Student: The target is an HPt domain-containing protein from Thalassolituus: MDALDIEAITTLREIMDDEFDDLIDIYIRDADERVLAIRALYESHDAATLRMTTHSFKGASSNVCALGLAKIAQSIENAAHSGQLDGLDASIELLETTYQEVRHDLLALHS

The starting minibinder is: MKRLKELMENLSEKEREIVIREAEKLKKKAKNMNDEELVLYLSGLWFLYKYKAGISFSREKFIEIIKELIQ

The predicted pose of the binder on its target:
Amino acid sequence: MDALDIEAITTLREIMDDEFDDLIDIYIRDADERVLAIRALYESHDAATLRMTTHSFKGASSNVCALGLAKIAQSIENAAHSGQLDGLDASIELLETTYQEVRHDLLALHS
Amino acid sequence: MKRLKELMENLSEKEREIVIREAEKLKKKAKNMNDEELVLYLSGLWFLYKYKAGISFSREKFIEIIKELIQ
Repeated sequence: MDALDIEAITTLREIMDDEFDDLIDIYIRDADERVLAIRALYESHDAATLRMTTHSFKGASSNVCALGLAKIAQSIENAAHSGQLDGLDASIELLETTYQEVRHDLLALHS
Repeated sequence: MKRLKELMENLSEKEREIVIREAEKLKKKAKNMNDEELVLYLSGLWFLYKYKAGISFSREKFIEIIKELIQ
């Protein structure tokens, strides 16, 4: 599964027209903060807040057609829900790397 | 009709204004959308309003209300 569904986001751009750039700007501002928070919450072992923050990030990523990114967030959310934070280093790194790829791609589609 | 009334009773005045306005804007545009495109559009619009206006309703509720209003 690609991190960003290019066909879906291209369709969204066409149907949202003038509002598309606003959507991307708001997502990136919010996601920049959430990805940093996810890292910090993981390192501090705050499972409850990590679950809630990851849940919100997953939903936001789905709204911009970043379904592969949302899937990574889902796996972290599941681990946080169960309280099983051991071994998540790779998943957190993958989230961060994948988000930067999505971020770059969204900016390229942006005006 | 009864379902739409229930959904809208729990909205603030601002939220009611938003869904009515967006439904009116969408009536012509929706004729050219299949259901998947409509859901995608409304999901994006809901996200904008969540962060711009601080709306409380879920994405699913927003989509349901708009779909009922544009019929």

All structures and binding changes here are computed predictions, not measurements.

Binder L40 rests against target T11 and L12, while S43 grazes target N63. How does L40I+S43L affect recognition?

Tutor: Predicted recognition suffers, and no reliable bound structure emerges. Branched isoleucine may fit poorly, or leucine may crowd the serine's space. The starting design remains the parent.

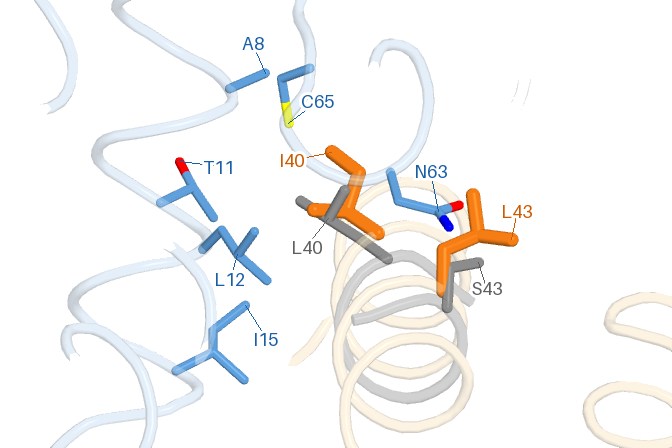
L40I+S43L, with old side chains gray, new ones orange and target residues, including T11, L12 and N63, blue. Only one of the repeated predictions is pictured each time, with dashes for its possible hydrogen bonds; the text goes by what most predictions agree on, which may be fewer bonds.

Student: Binder K29 touches target I15 and hydrogen-bonds to its backbone; V39 has no steady partner. Does K29H+V39Y make a better or worse binder?

Tutor: A worse one, by prediction, with uncertain placement. Histidine may not reach that backbone, though the bulky tyrosine could also be responsible.

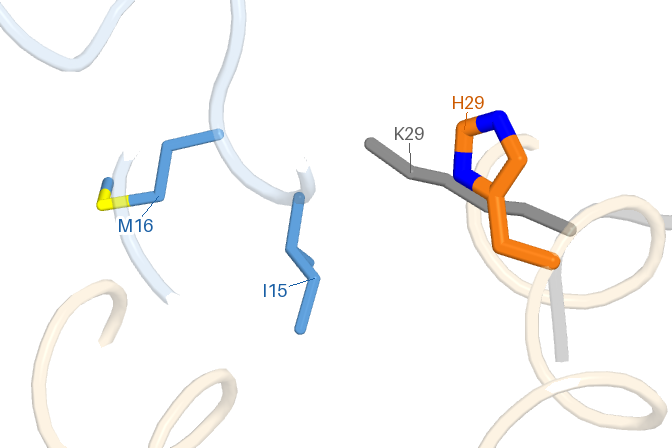
K29H beside target I15 and M16.

Student: Binder F47 nestles among target L23, Y27, A60 and N63. Y51 touches target I26 and hydrogen-bonds to D30. What does F47L+Y51R do to affinity?

Tutor: It lowers predicted affinity and leaves the complex poorly defined. Arginine could in principle pair with target D30, but that apparently cannot make up for losing both aromatic rings.

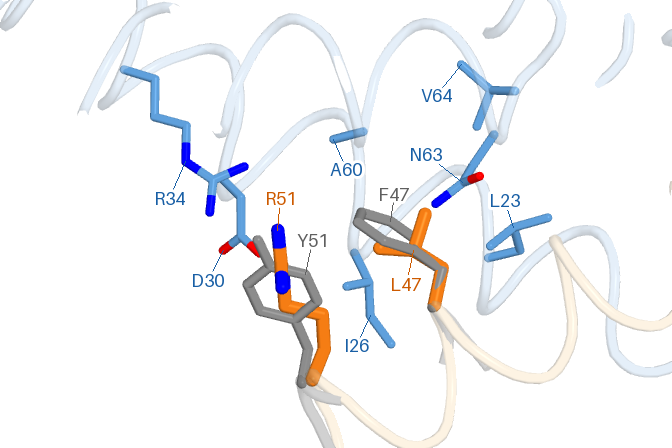
F47L+Y51R with target L23, I26, D30, A60 and N63.

Student: Binder M33, in a loop, leans on target I15, and F47 occupies the patch around target L23. Gain, loss or no change from M33I+F47D?

Tutor: A predicted loss, without a dependable structure. Burying charged aspartate in a largely nonpolar patch is probably costly, although its effect cannot be separated from the loop substitution.

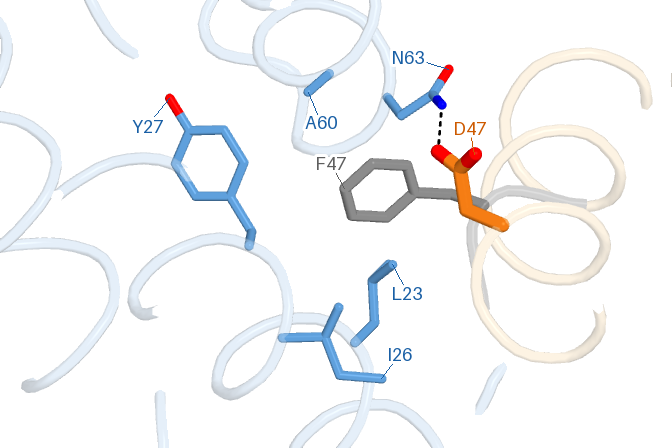
F47D among target L23, I26, Y27, A60 and N63.

Student: What happens to affinity when F47L+Y51V replaces the binder's rings lying against target L23, Y27, I26 and D30?

Tutor: Predicted affinity falls, and the new contacts are unclear. Both replacements are smaller, and valine's side chain cannot hydrogen-bond to target D30, so the mutant plausibly loses some grip.

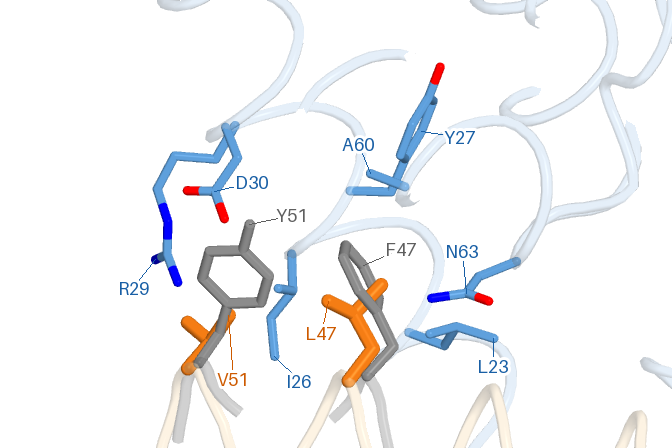
F47L+Y51V near target L23, I26, Y27 and D30.

Student: Binder L48 touches target M16, D22 and L23, the last shared with F47. Is binding tighter, looser or the same with F47L+L48I?

Tutor: About the same in the model, so the parent stays. L47 keeps only target L23, I48 meets target E19, L23 and I26, and binder K25 loses its salt bridge to E19. The isoleucine may compensate, but the contacts do not really explain the tie.

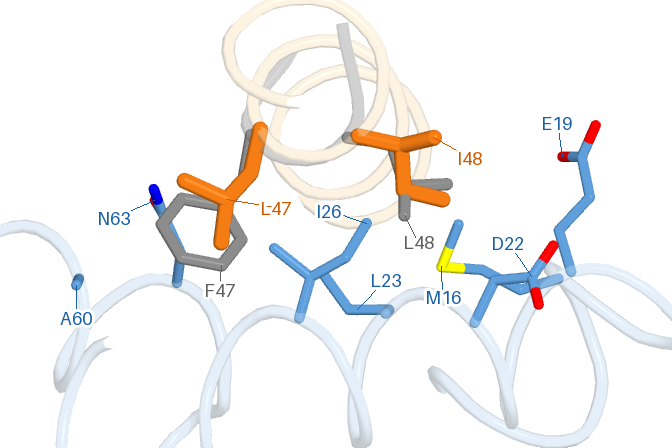
F47L+L48I with target M16, E19, D22, L23 and I26.

Student: Next to binder L48, which covers target M16, D22 and L23, Y49 makes no lasting contact. How does L48M+Y49H affect recognition?

Tutor: Predicted recognition improves, and this mutant becomes the parent. M48 lies against target D22, L23 and I26, while H49 has no steady partner either. Flexible methionine may follow the target helix better, but an indirect contribution from histidine remains possible.

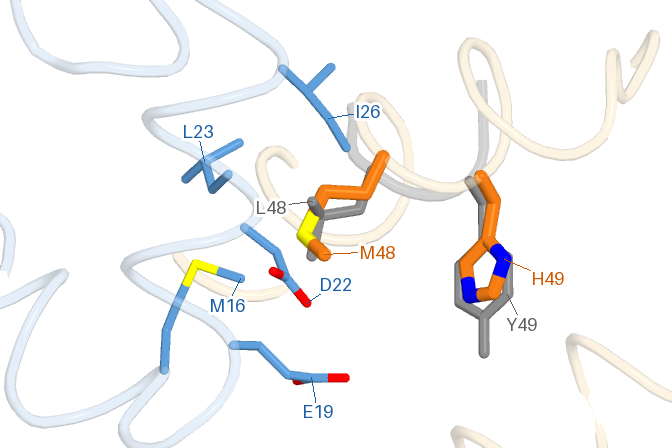
L48M+Y49H beside target M16, D22, L23 and I26.

Student: Binder L45 only brushes target M16 and E19, while M48 contacts target D22, L23 and I26. Is L45K+M48N a better or worse binder?

Tutor: Worse than the parent, the model says. Yet K45 touches target M16 and forms a salt bridge with E19, and N48 keeps methionine's neighbours while hydrogen-bonding to the backbone of target E19 and L23. Binder K29 also gains a salt bridge to target D17. Stripping water from the new polar groups may cost more than these bonds return.

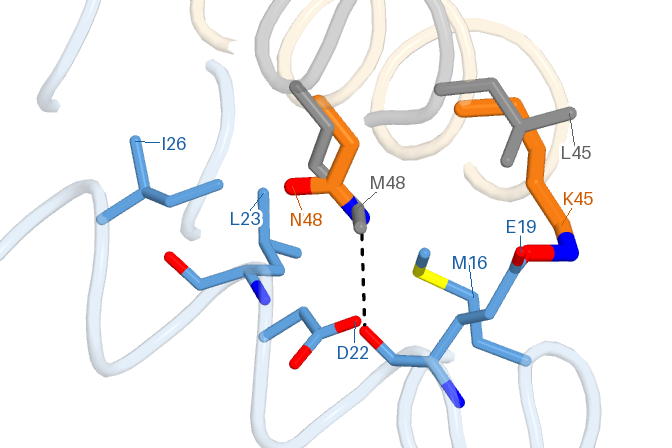
L45K+M48N with target M16, E19, D22, L23 and I26.

Student: Binder K29, on the second helix, bonds to the backbone of target I15. What does K29E do to affinity?

Tutor: It lowers expected affinity, with no clear docking arrangement. Glutamate cannot donate lysine's hydrogen bond, and nearby target D17 may repel it.

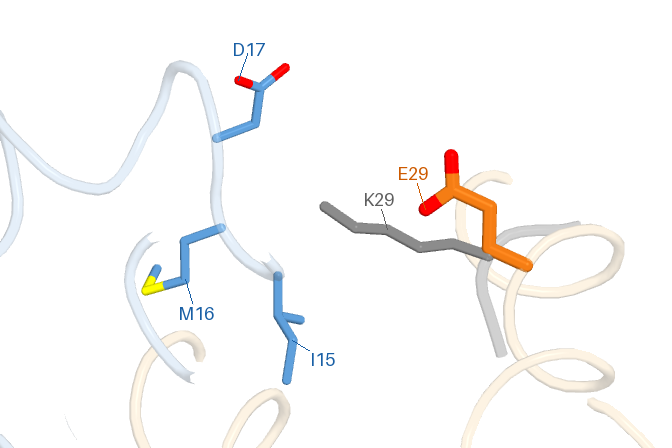
K29E near target I15, M16 and D17.

Student: Binder G44, on the third helix, scarcely reaches target M16 and L23. Gain, loss or no change from G44V?

Tutor: No real change is predicted, so glycine stays. Valine reaches target L12, M16, L23 and N63, but the added packing brings no evident benefit, perhaps because crowding offsets it.

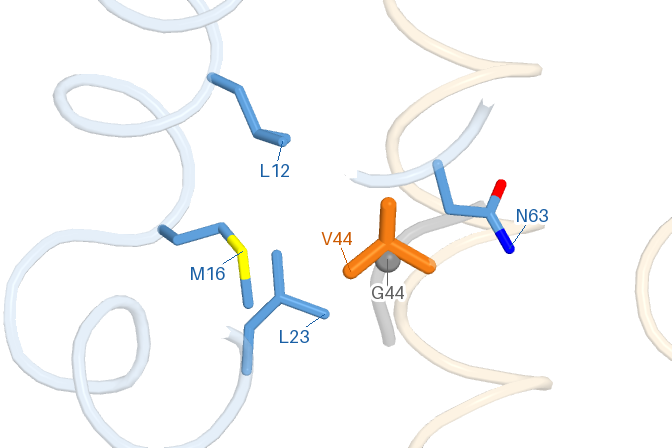
G44V among target L12, M16, L23 and N63.

Student: Binder Y41 lies across target I15 and M16. What happens to affinity with Y41S?

Tutor: Computed affinity falls, and the binder's position becomes doubtful. Serine is probably too small and polar to cover those hydrophobic side chains.

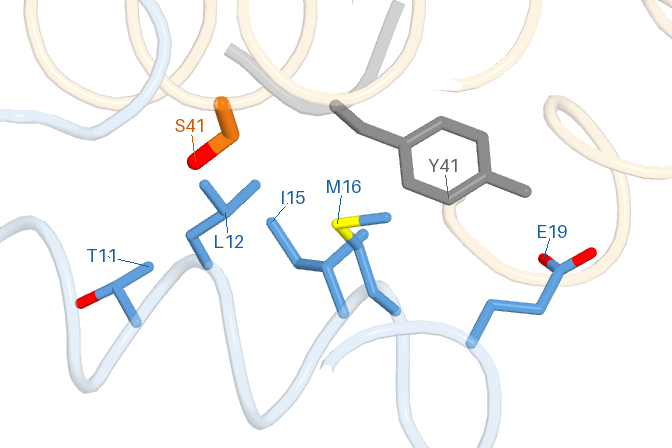
Y41S beside target L12, I15 and M16.

Student: Y41Q+L45H replaces that same cover for target I15 and M16, along with the leucine skimming target M16 and E19. Tighter, looser or the same?

Tutor: Far looser, by prediction, with no trustworthy complex. Making both positions more polar likely weakens packing around target M16, though I cannot divide the blame.

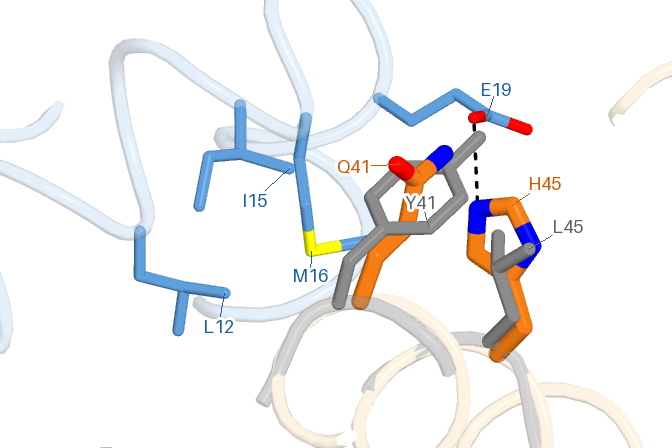
Y41Q+L45H with target L12, I15, M16 and E19.

Student: In this parent, F47 contacts target L23, I26, Y27, A60 and N63, and K52 rests on target I26. How does F47I+K52M affect recognition?

Tutor: Predicted recognition suffers badly, and no contacts can be assigned reliably. Isoleucine may fill the ring's space poorly, while methionine removes a positive charge facing an acidic target helix.

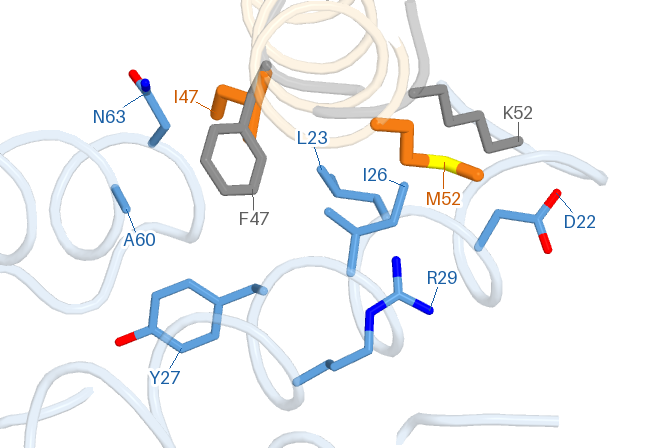
F47I+K52M near target D22, L23, I26 and Y27.

Student: With binder G44 just reaching target M16 and L23, and K52 against target I26, does G44L+K52Y make a better or worse binder?

Tutor: A much worse one in the model, with unresolved placement. Valine is tolerated at 44, but leucine may exceed the available room. Trading lysine for a bulky, neutral ring could also hurt.

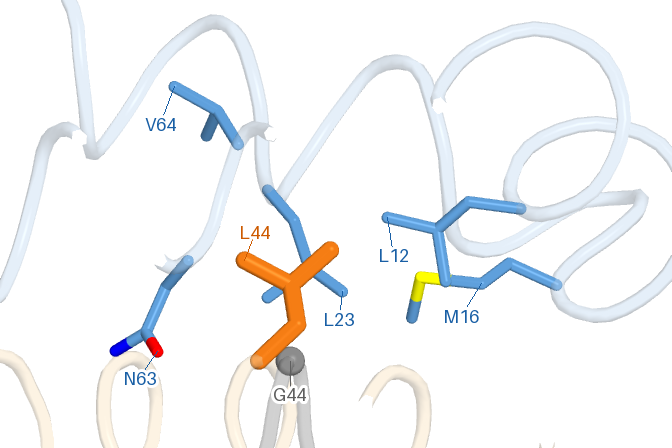
G44L among target L12, M16, L23, N63 and V64.

Student: What does F47L alone do to affinity, removing the ring between target L23, Y27 and A60?

Tutor: It lowers predicted affinity and leaves no convincing bound arrangement. This isolates position 47, where the broad ring seems to fit better. The earlier tie with L48I suggests that leucine's cost depends on its neighbours.

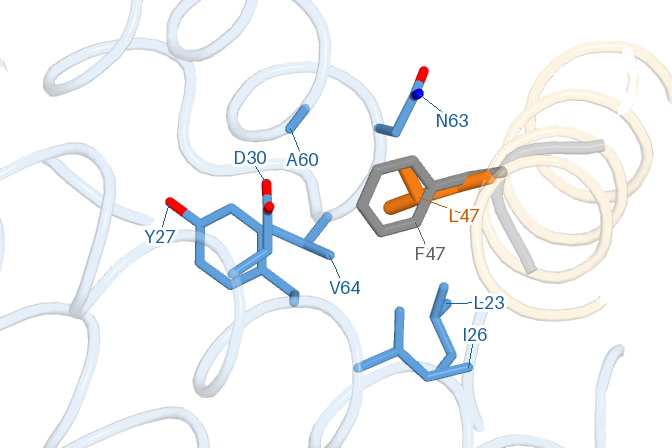
F47L with target L23, I26, Y27, A60 and N63.

Student: In the binder's loop, M33 touches target I15 and N34 has no consistent contact. Gain, loss or no change from M33L+N34T?

Tutor: A predicted gain, making this the new parent. L33 still touches target I15, T34 stays unengaged, and binder K31 gains a hydrogen bond to the backbone of target E14. The pair may settle the loop into a more suitable shape, but neither substitution earns the credit alone.

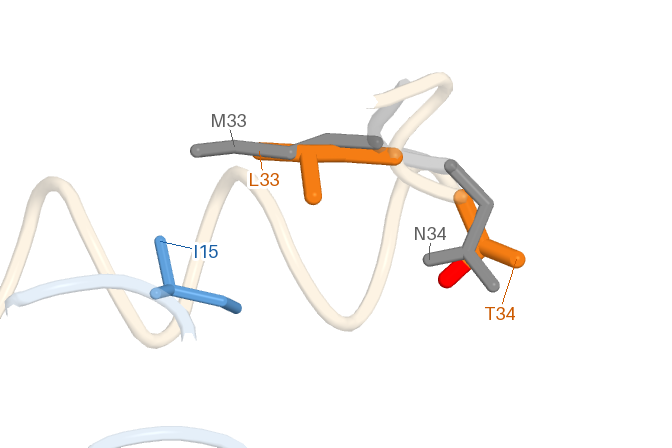
M33L+N34T beside target I15.

Student: Binder F47 still sits against target L23, I26, Y27, A60 and N63. What happens to affinity with F47Y?

Tutor: Predicted affinity rises, and the substitution is kept. Tyrosine preserves all those contacts and adds a hydrogen bond to target D30. It likely helps because its hydroxyl finds a polar partner without sacrificing the ring's packing.

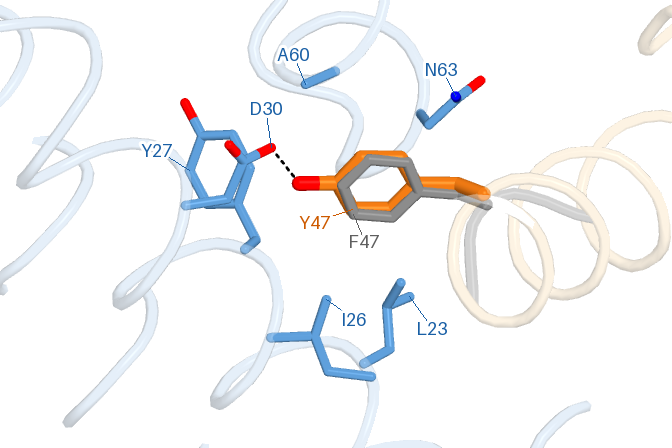
F47Y with target L23, I26, Y27, D30, A60 and N63.

Student: Which design is best overall?

Tutor: The one carrying M33L+N34T+F47Y+L48M+Y49H. Its interface is confidently modelled, and it is predicted to bind far better than the start. Its sequence is: MKRLKELMENLSEKEREIVIREAEKLKKKAKNLTDEELVLYLSGLWYMHKYKAGISFSREKFIEIIKELIQ

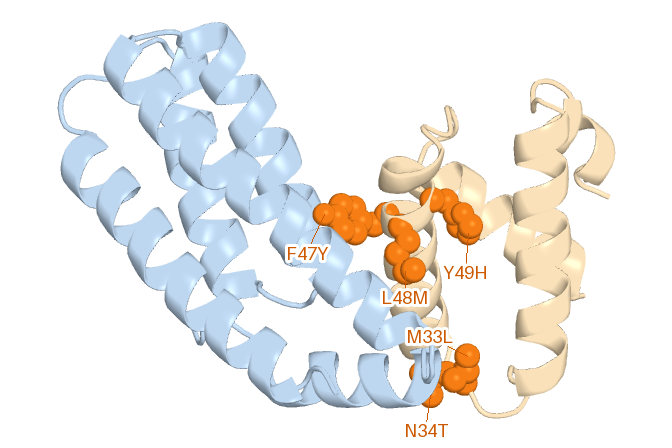
The final complex, with the target pale blue, the binder pale orange and side chains that differ from the start as orange spheres.

Student: What does this target want from a binder?

Tutor: The predictions favor aromatic and nonpolar side chains along the binder's third helix. Tyrosine does best at 47, covering the patch around target L23 and Y27 while bonding to D30, and Y41 is preferred over target I15 and M16. Leucine at 40 near target L12, and methionine at 48, tyrosine at 51 and lysine at 52 around target I26, also look suitable, though that evidence comes from paired substitutions.

At the edge, the predictions favor lysine at 29 to bond with the backbone of target I15, and L33 with T34 in the loop. They disfavor acidic residues at 29 or 47, shrinking the interface rings, and swapping nonpolar packing for polar groups at 41, 45 and 48. Position 44 seems best left small: extra contacts alone do not ensure tighter predicted binding.